# Minibinder substitutions against a Phyllobacterium sophorae monooxygenase

The target is an antibiotic biosynthesis monooxygenase from Phyllobacterium sophorae, or possibly one domain of it.

Target sequence: MDVVVRTYSGKGAKELFSLLEERKSEIEELLRSTTGFVSYTLARSSESDGGLSMTVCEDKAGIEESVRMAKEWIAQNAAHIGADAPKVSLGTIIIHATK

The site is a largely helical stretch of the target, with charged Arg68, Lys71 and Glu72 followed by Ile74, Ala75, Gln76 and Ala79. Every structure and binding outcome described here is computed rather than measured.

Starting minibinder, 64 residues: MTEEEMAEALYAIYEQNRDAYPSEDAALDAVYNLIMKAEDPKLRRILQLLYKIMSREYRKRRNQ

Here is the predicted structure of the unmutated complex.
Amino acid sequence: MDVVVRTYSGKGAKELFSLLEERKSEIEELLRSTTGFVSYTLARSSESDGGLSMTVCEDKAGIEESVRMAKEWIAQNAAHIGADAPKVSLGTIIIHATK
Amino acid sequence: MTEEEMAEALYAIYEQNRDAYPSEDAALDAVYNLIMKAEDPKLRRILQLLYKIMSREYRKRRNQ
């Protein structure tokens, strides 16, 4: 299993997260269509106007697909916000524990 | 020329010059960056249409 974390801050992050929350059903549907989709979490920062997303897929190919799909969605629907690019962190999952 | 016709023309030029990019992901990223930097709404719309065509064709190739 693999993970990507996208951390948003700075210009346009507040407006972007407002748009994402408004369009959450569309975002969920988009990410669920990714090959090997496991989970998606979108969270506002408690300390700033930005936040993070975390996507988990069964393999690296699914992560790459999710990143491309998210870029396309932002390019088509959120470019007018002019949000700063997220900091992108990739990883291979060592521990995955759910309730 | 409509914005759609302009985007299709740009795609045709890209398609004939794919070797100019190290990968299709790199080409998509180049257009993405132009969209995010565009200040003119008409230019942005043309680039968004181009990106949509490129993304669709990219997915088709990966499904072959």

From binder helix 2, Asp25 forms a salt bridge with target Arg68, and Asp29 with Arg68 and Lys71, while Leu28, Tyr32, Ile35 and Met36 rest against the site. From helix 3, Gln48 hydrogen-bonds to target Ala75 and Gln76, Tyr51 hydrogen-bonds to Arg68, and Arg59 pairs with Glu72. Each design is built from and compared with the working design, the best so far. All substitutions are in the binder.

## The two contacting helices and their surroundings

It seems from the prediction that the D25Y, M36L design binds far less strongly than the starting design. No reliable binding pose emerges. In helix 2, tyrosine removes the charge that paired with target Arg68, and branched leucine replaces the flexible methionine lying against target Ile74 and Ala79. Either could be responsible.

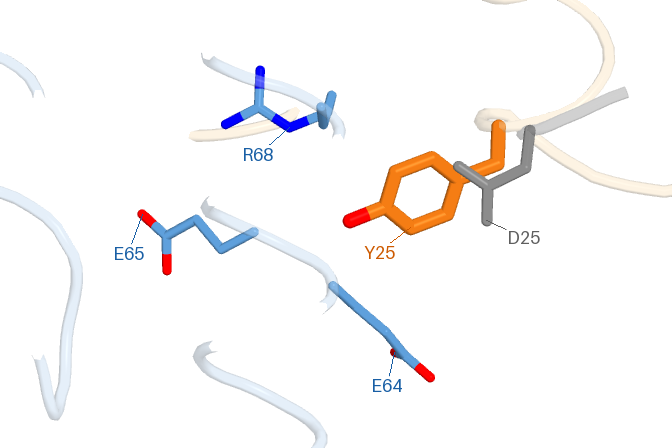
D25Y beside target Glu64, Glu65 and Arg68, with the old side chain in gray, the new one in orange and target residues in blue. Here and below, any dashes link polar atoms that lie close in one sampled model; only those that persist from model to model count as bonds in the text.

The I13V, E39K design is predicted to bind better. Neither position 13 in helix 1 nor position 39 in a loop touches the target consistently, before or after, so the contacts do not explain the gain. Both substitutions enter the working design.

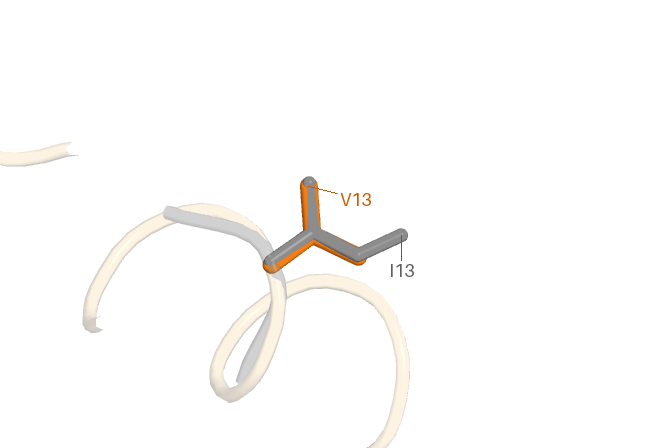
I13V, with no target residue near enough to be drawn.

Evaluated next, K52R with R61K gives far weaker predicted binding. In helix 3, Lys52 grazes target Glu72 and Gln76, whereas arginine grazes only Gln76, and position 61 stays clear of the target. Binder Tyr51 also loses its hydrogen bond to target Arg68 and its contact with Ala75. Both substitutions preserve charge, so side-chain shape may matter here.

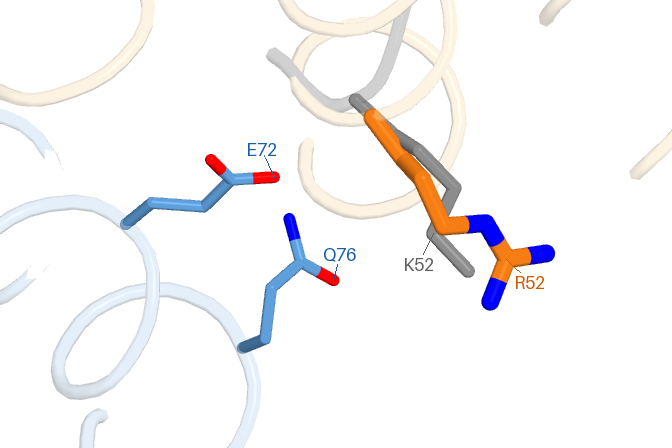
K52R with target Glu72 and Gln76.

The substitution pair L28F, M36T falls far short of the working design in predicted binding. Phe28 lies against target Arg68 as leucine did, but the short Thr36 gives up methionine's packing with target Ile74 and Ala79, only brushing Ala79 and Gly82. Binder Asp29, Tyr32 and Ile35 lose contacts with target Arg68, Lys71 and Ala75, respectively. Helix 2 appears to loosen, although neither substitution can be singled out.

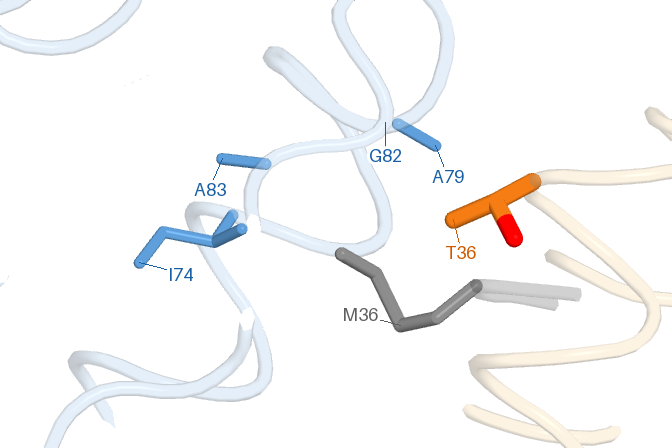
M36T with target Ile74, Ala79, Gly82 and Ala83.

## Helix 3 and target Glu72

For R44M with Y51V, the computed consequence is much worse binding, and the complex has no dependable pose. Binder Arg44 only skimmed target Ala79 and His80, whereas Tyr51 hydrogen-bonded to target Arg68 and lay against Glu72 and Ala75. Valine has neither the reach nor the hydroxyl for this role, making it the likelier cause.

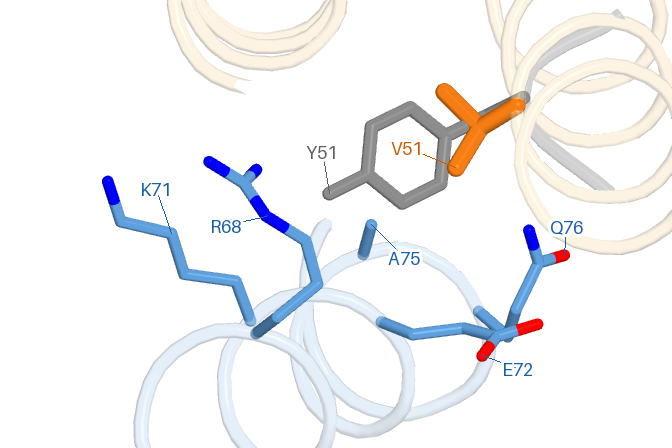
Y51V with target Arg68, Lys71, Glu72, Ala75 and Gln76, the variant superimposed on the earlier design's pose.

The R44D, R59D design appears to bind far less strongly in the model. Reversing both charges removes the salt bridge from binder Arg59 to target Glu72, and the binder adopts a different pose. There, binder Asp44 pairs with target Lys71. Binder Asp59 hydrogen-bonds to the backbone of target Lys60 and Ala61, but sits near the like charges of the target's Asp2 and Asp59. The new contacts evidently do not compensate for the original arrangement.

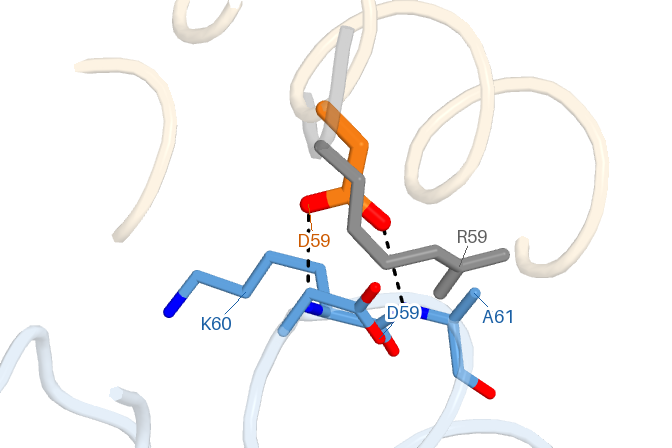
R59D with target Asp59, Lys60 and Ala61, the old binder superimposed on the new pose.

The K52R, S55A design is expected to bind much worse. Arginine at position 52 again retains only a glancing contact with target Gln76. Binder Ser55 sat against target Glu72, which alanine scarcely reaches, and the missing hydroxyl removes a possible partner for that carboxylate. Both designs with Arg52 fare poorly, which casts suspicion on it without isolating it.

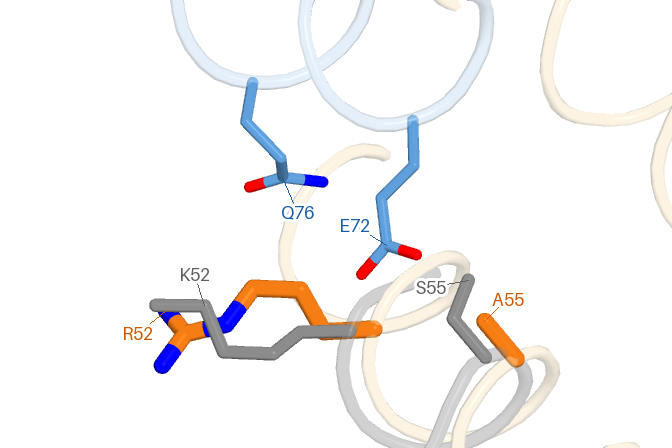
K52R and S55A with target Glu72 and Gln76.

On evaluation, Y58W with R59K is predicted to bind about as strongly as the working design. The larger Trp58 keeps tyrosine's contact with target Arg68 and adds Glu65, while Lys59 loses the Glu72 salt bridge and only brushes target Met69 and Glu72. Binder Arg62 gains a salt bridge to target Glu64 and a hydrogen bond to the Ala61 backbone. Gains and losses may cancel, and the pair is not carried forward.

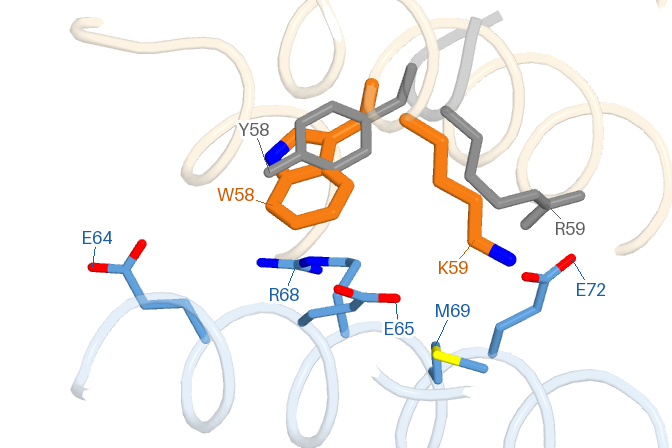
Y58W and R59K with target Glu64, Glu65, Arg68, Met69 and Glu72.

The single substitution Y51S leaves predicted binding far below that of the working design. Serine hydrogen-bonds to target Gln76 in place of tyrosine's contacts with Arg68, Glu72 and Ala75. The pose shifts, with binder Leu28 and Asp29 losing target Arg68 and binder Tyr32 losing target Ile74. A small hydroxyl side chain apparently cannot replace the large ring that helps seat both helices.

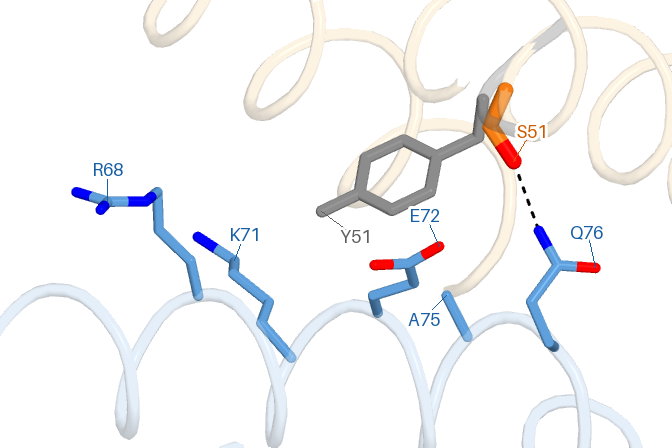
Y51S with target Arg68, Lys71, Glu72, Ala75 and Gln76.

## Around target Arg68

With L28Q, predicted binding improves. Leucine in helix 2 lay against target Arg68, whereas glutamine makes no lasting target contact. Binder Asp29 and Tyr51 lose their polar links to Arg68, but binder Lys52 now rests against target Gln76, and binder Arg62 against Arg68 despite their like charges. Removing leucine may let this charged region settle more favorably, though the contacts give no clear reason. L28Q joins the working design.

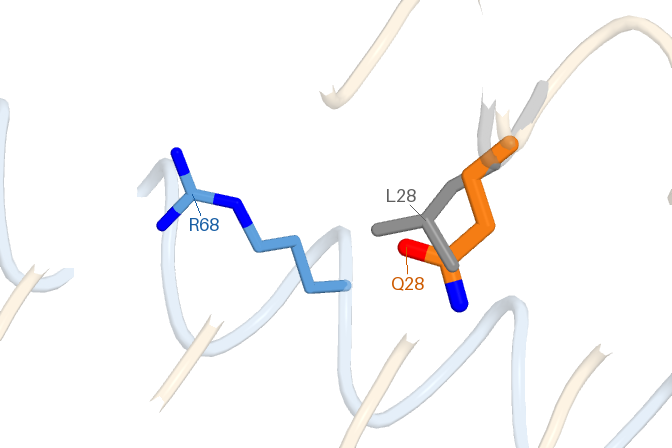
L28Q with target Arg68.

R62K seems to make the binder far weaker in the prediction. Lysine at this helix 3 position loses arginine's contact with target Arg68, and binder Tyr58 lies against that residue instead. Because charge is unchanged, the result points to arginine's reach or its flat guanidinium group. Such groups can stack despite their repulsion, which may be happening here.

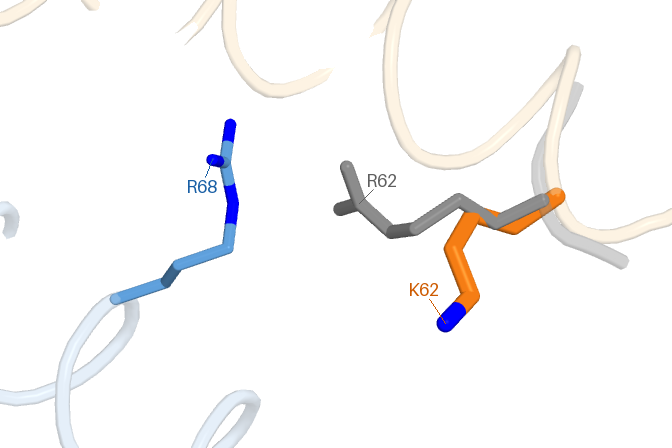
R62K with target Arg68.

The D19E, Q28L design is computed to bind worse. Position 19 in helix 1 stays away from the target with either acid. The restored Leu28 returns to target Arg68, and binder Arg62 loses its packing there. This mirrors L28Q and suggests that the two binder side chains favor different arrangements of Arg68, although D19E could contribute.

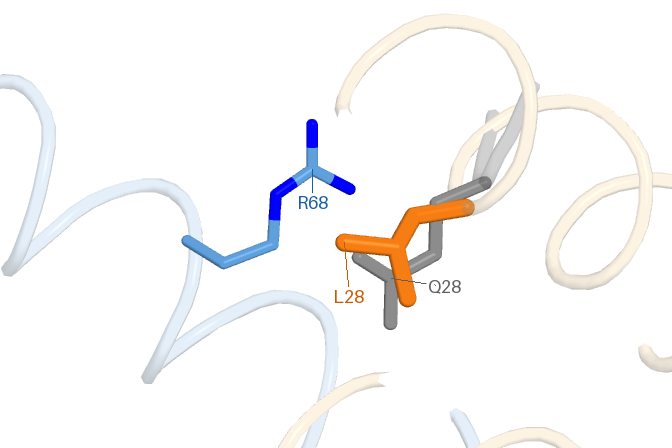
Q28L with target Arg68.

Evaluated together, Y51S and R62L give far weaker predicted binding. Ser51 again trades target Glu72 and Ala75 for hydrogen bonding with Gln76, and Leu62 does not hold target Arg68. The pose shifts, bringing binder Asp25 against Arg68 and separating binder Tyr32 from target Ile74. Leucine removes the like-charge pairing, but this does not rescue a design containing Ser51.

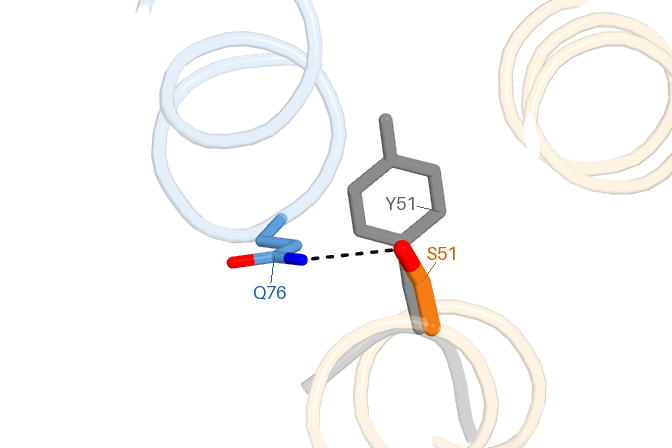
Y51S with target Gln76, the old binder superimposed on the new pose.

## Peripheral positions and the contact face

The substitution pair D19E, L43K outperforms the working design in predicted binding. Neither position 19 nor position 43 in helix 3 engages the target, and binder Tyr32 loses its contact with target Ile74, so the contacts do not account for the improvement. Effects on the binder's own fold or surface charge are possible. Both substitutions are carried forward.

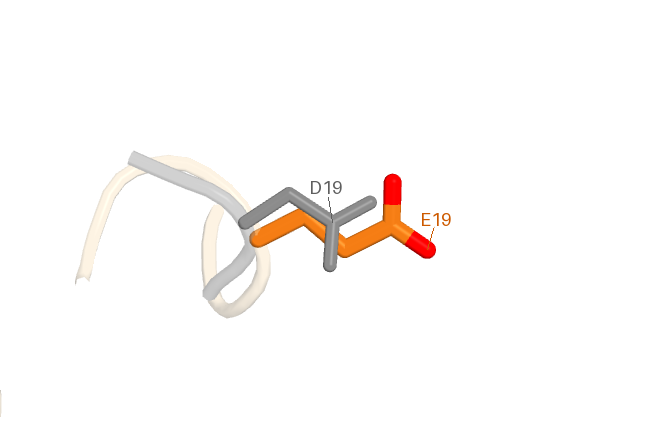
D19E, with no target residue within drawing range.

For D25E, the predicted consequence is worse binding. Binder Asp25 forms a salt bridge with target Arg68, whereas glutamate makes no persistent target contact. The charge is the same, so the extra methylene probably misplaces the carboxylate or leaves it too mobile.

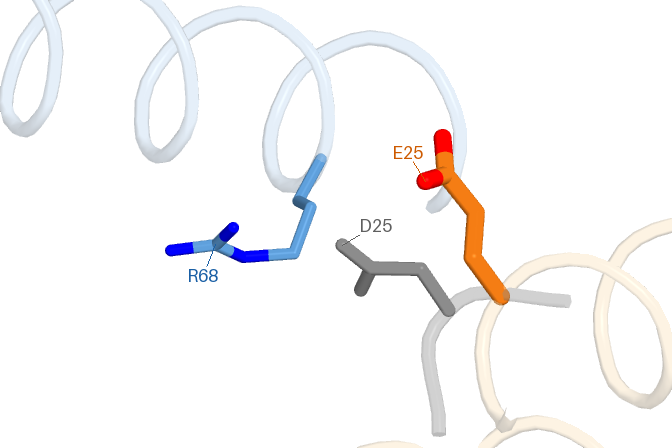
D25E with target Arg68.

The Y51F, R62F design appears, by computation, to bind far less strongly. Phe51 keeps the ring contacts with target Glu72 and Ala75 and adds Lys71. Phe62, however, loses target Arg68, and binder Gln48 no longer rests against target Gln76. Since lysine alone at position 62 is very costly, losing that arginine is a plausible cause, but a role for the Tyr51 hydroxyl cannot be excluded.

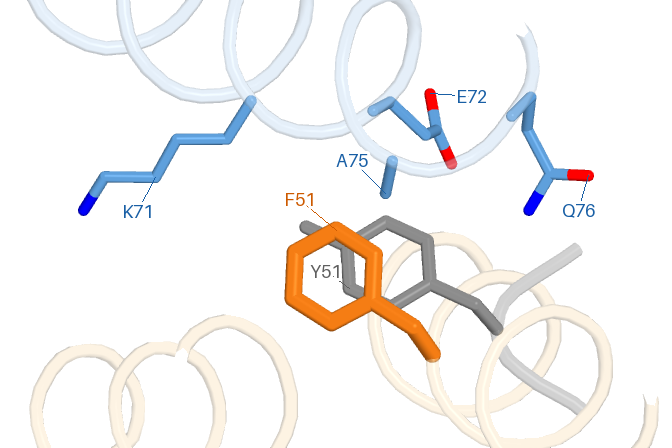
Y51F with target Lys71, Glu72, Ala75 and Gln76.

## What the target favors

The best design overall carries I13V, D19E, L28Q, E39K and L43K. It is predicted to bind far better than the starting design, with a confidently modelled interface. None of these residues touches the target consistently, so their benefit is presumably indirect.

Final sequence: MTEEEMAEALYAVYEQNREAYPSEDAAQDAVYNLIMKAKDPKKRRILQLLYKIMSREYRKRRNQ

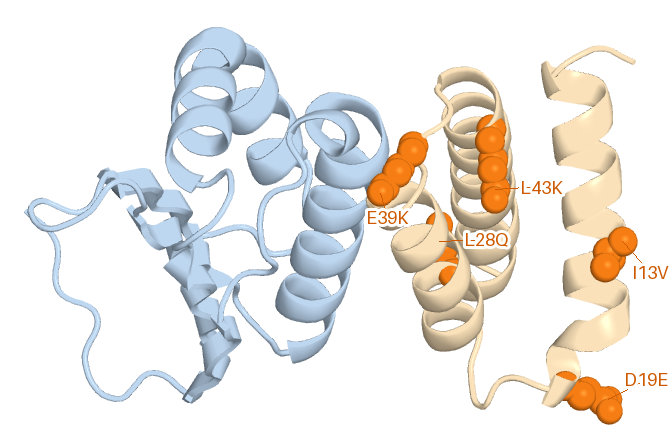
The whole final complex, with the target in pale blue, the binder in pale orange and side chains that differ from the start as orange spheres.

On binder helix 2, the predictions favor a short acid, Asp25, paired with target Arg68, and polar glutamine over leucine at position 28. Binder Asp29 pairs with target Lys71. Binder Tyr32 covers target Lys71 and Ala75, Ile35 meets Ala75, and the long, nonpolar Met36 reaches Ile74 and Ala79. Of these last four positions, only 36 is varied, and never alone.

On binder helix 3, they favor the large ring of Tyr51 over target Glu72 and Ala75, and arginine specifically at position 62 against target Arg68. Polar side chains complete the face: binder Gln48 hydrogen-bonds to target Ala75 and Gln76, Lys52 lies against Gln76, and Ser55 hydrogen-bonds to Glu72.

The predictions disfavor shrinking Tyr51, lengthening Asp25 and replacing Arg62. On evidence from paired substitutions only, they also disfavor arginine at 52, alanine at 55, leucine or threonine at 36, and acids at 44 and 59 together. Around target Arg68, the right charge is not enough, and side-chain length and shape appear to matter as well.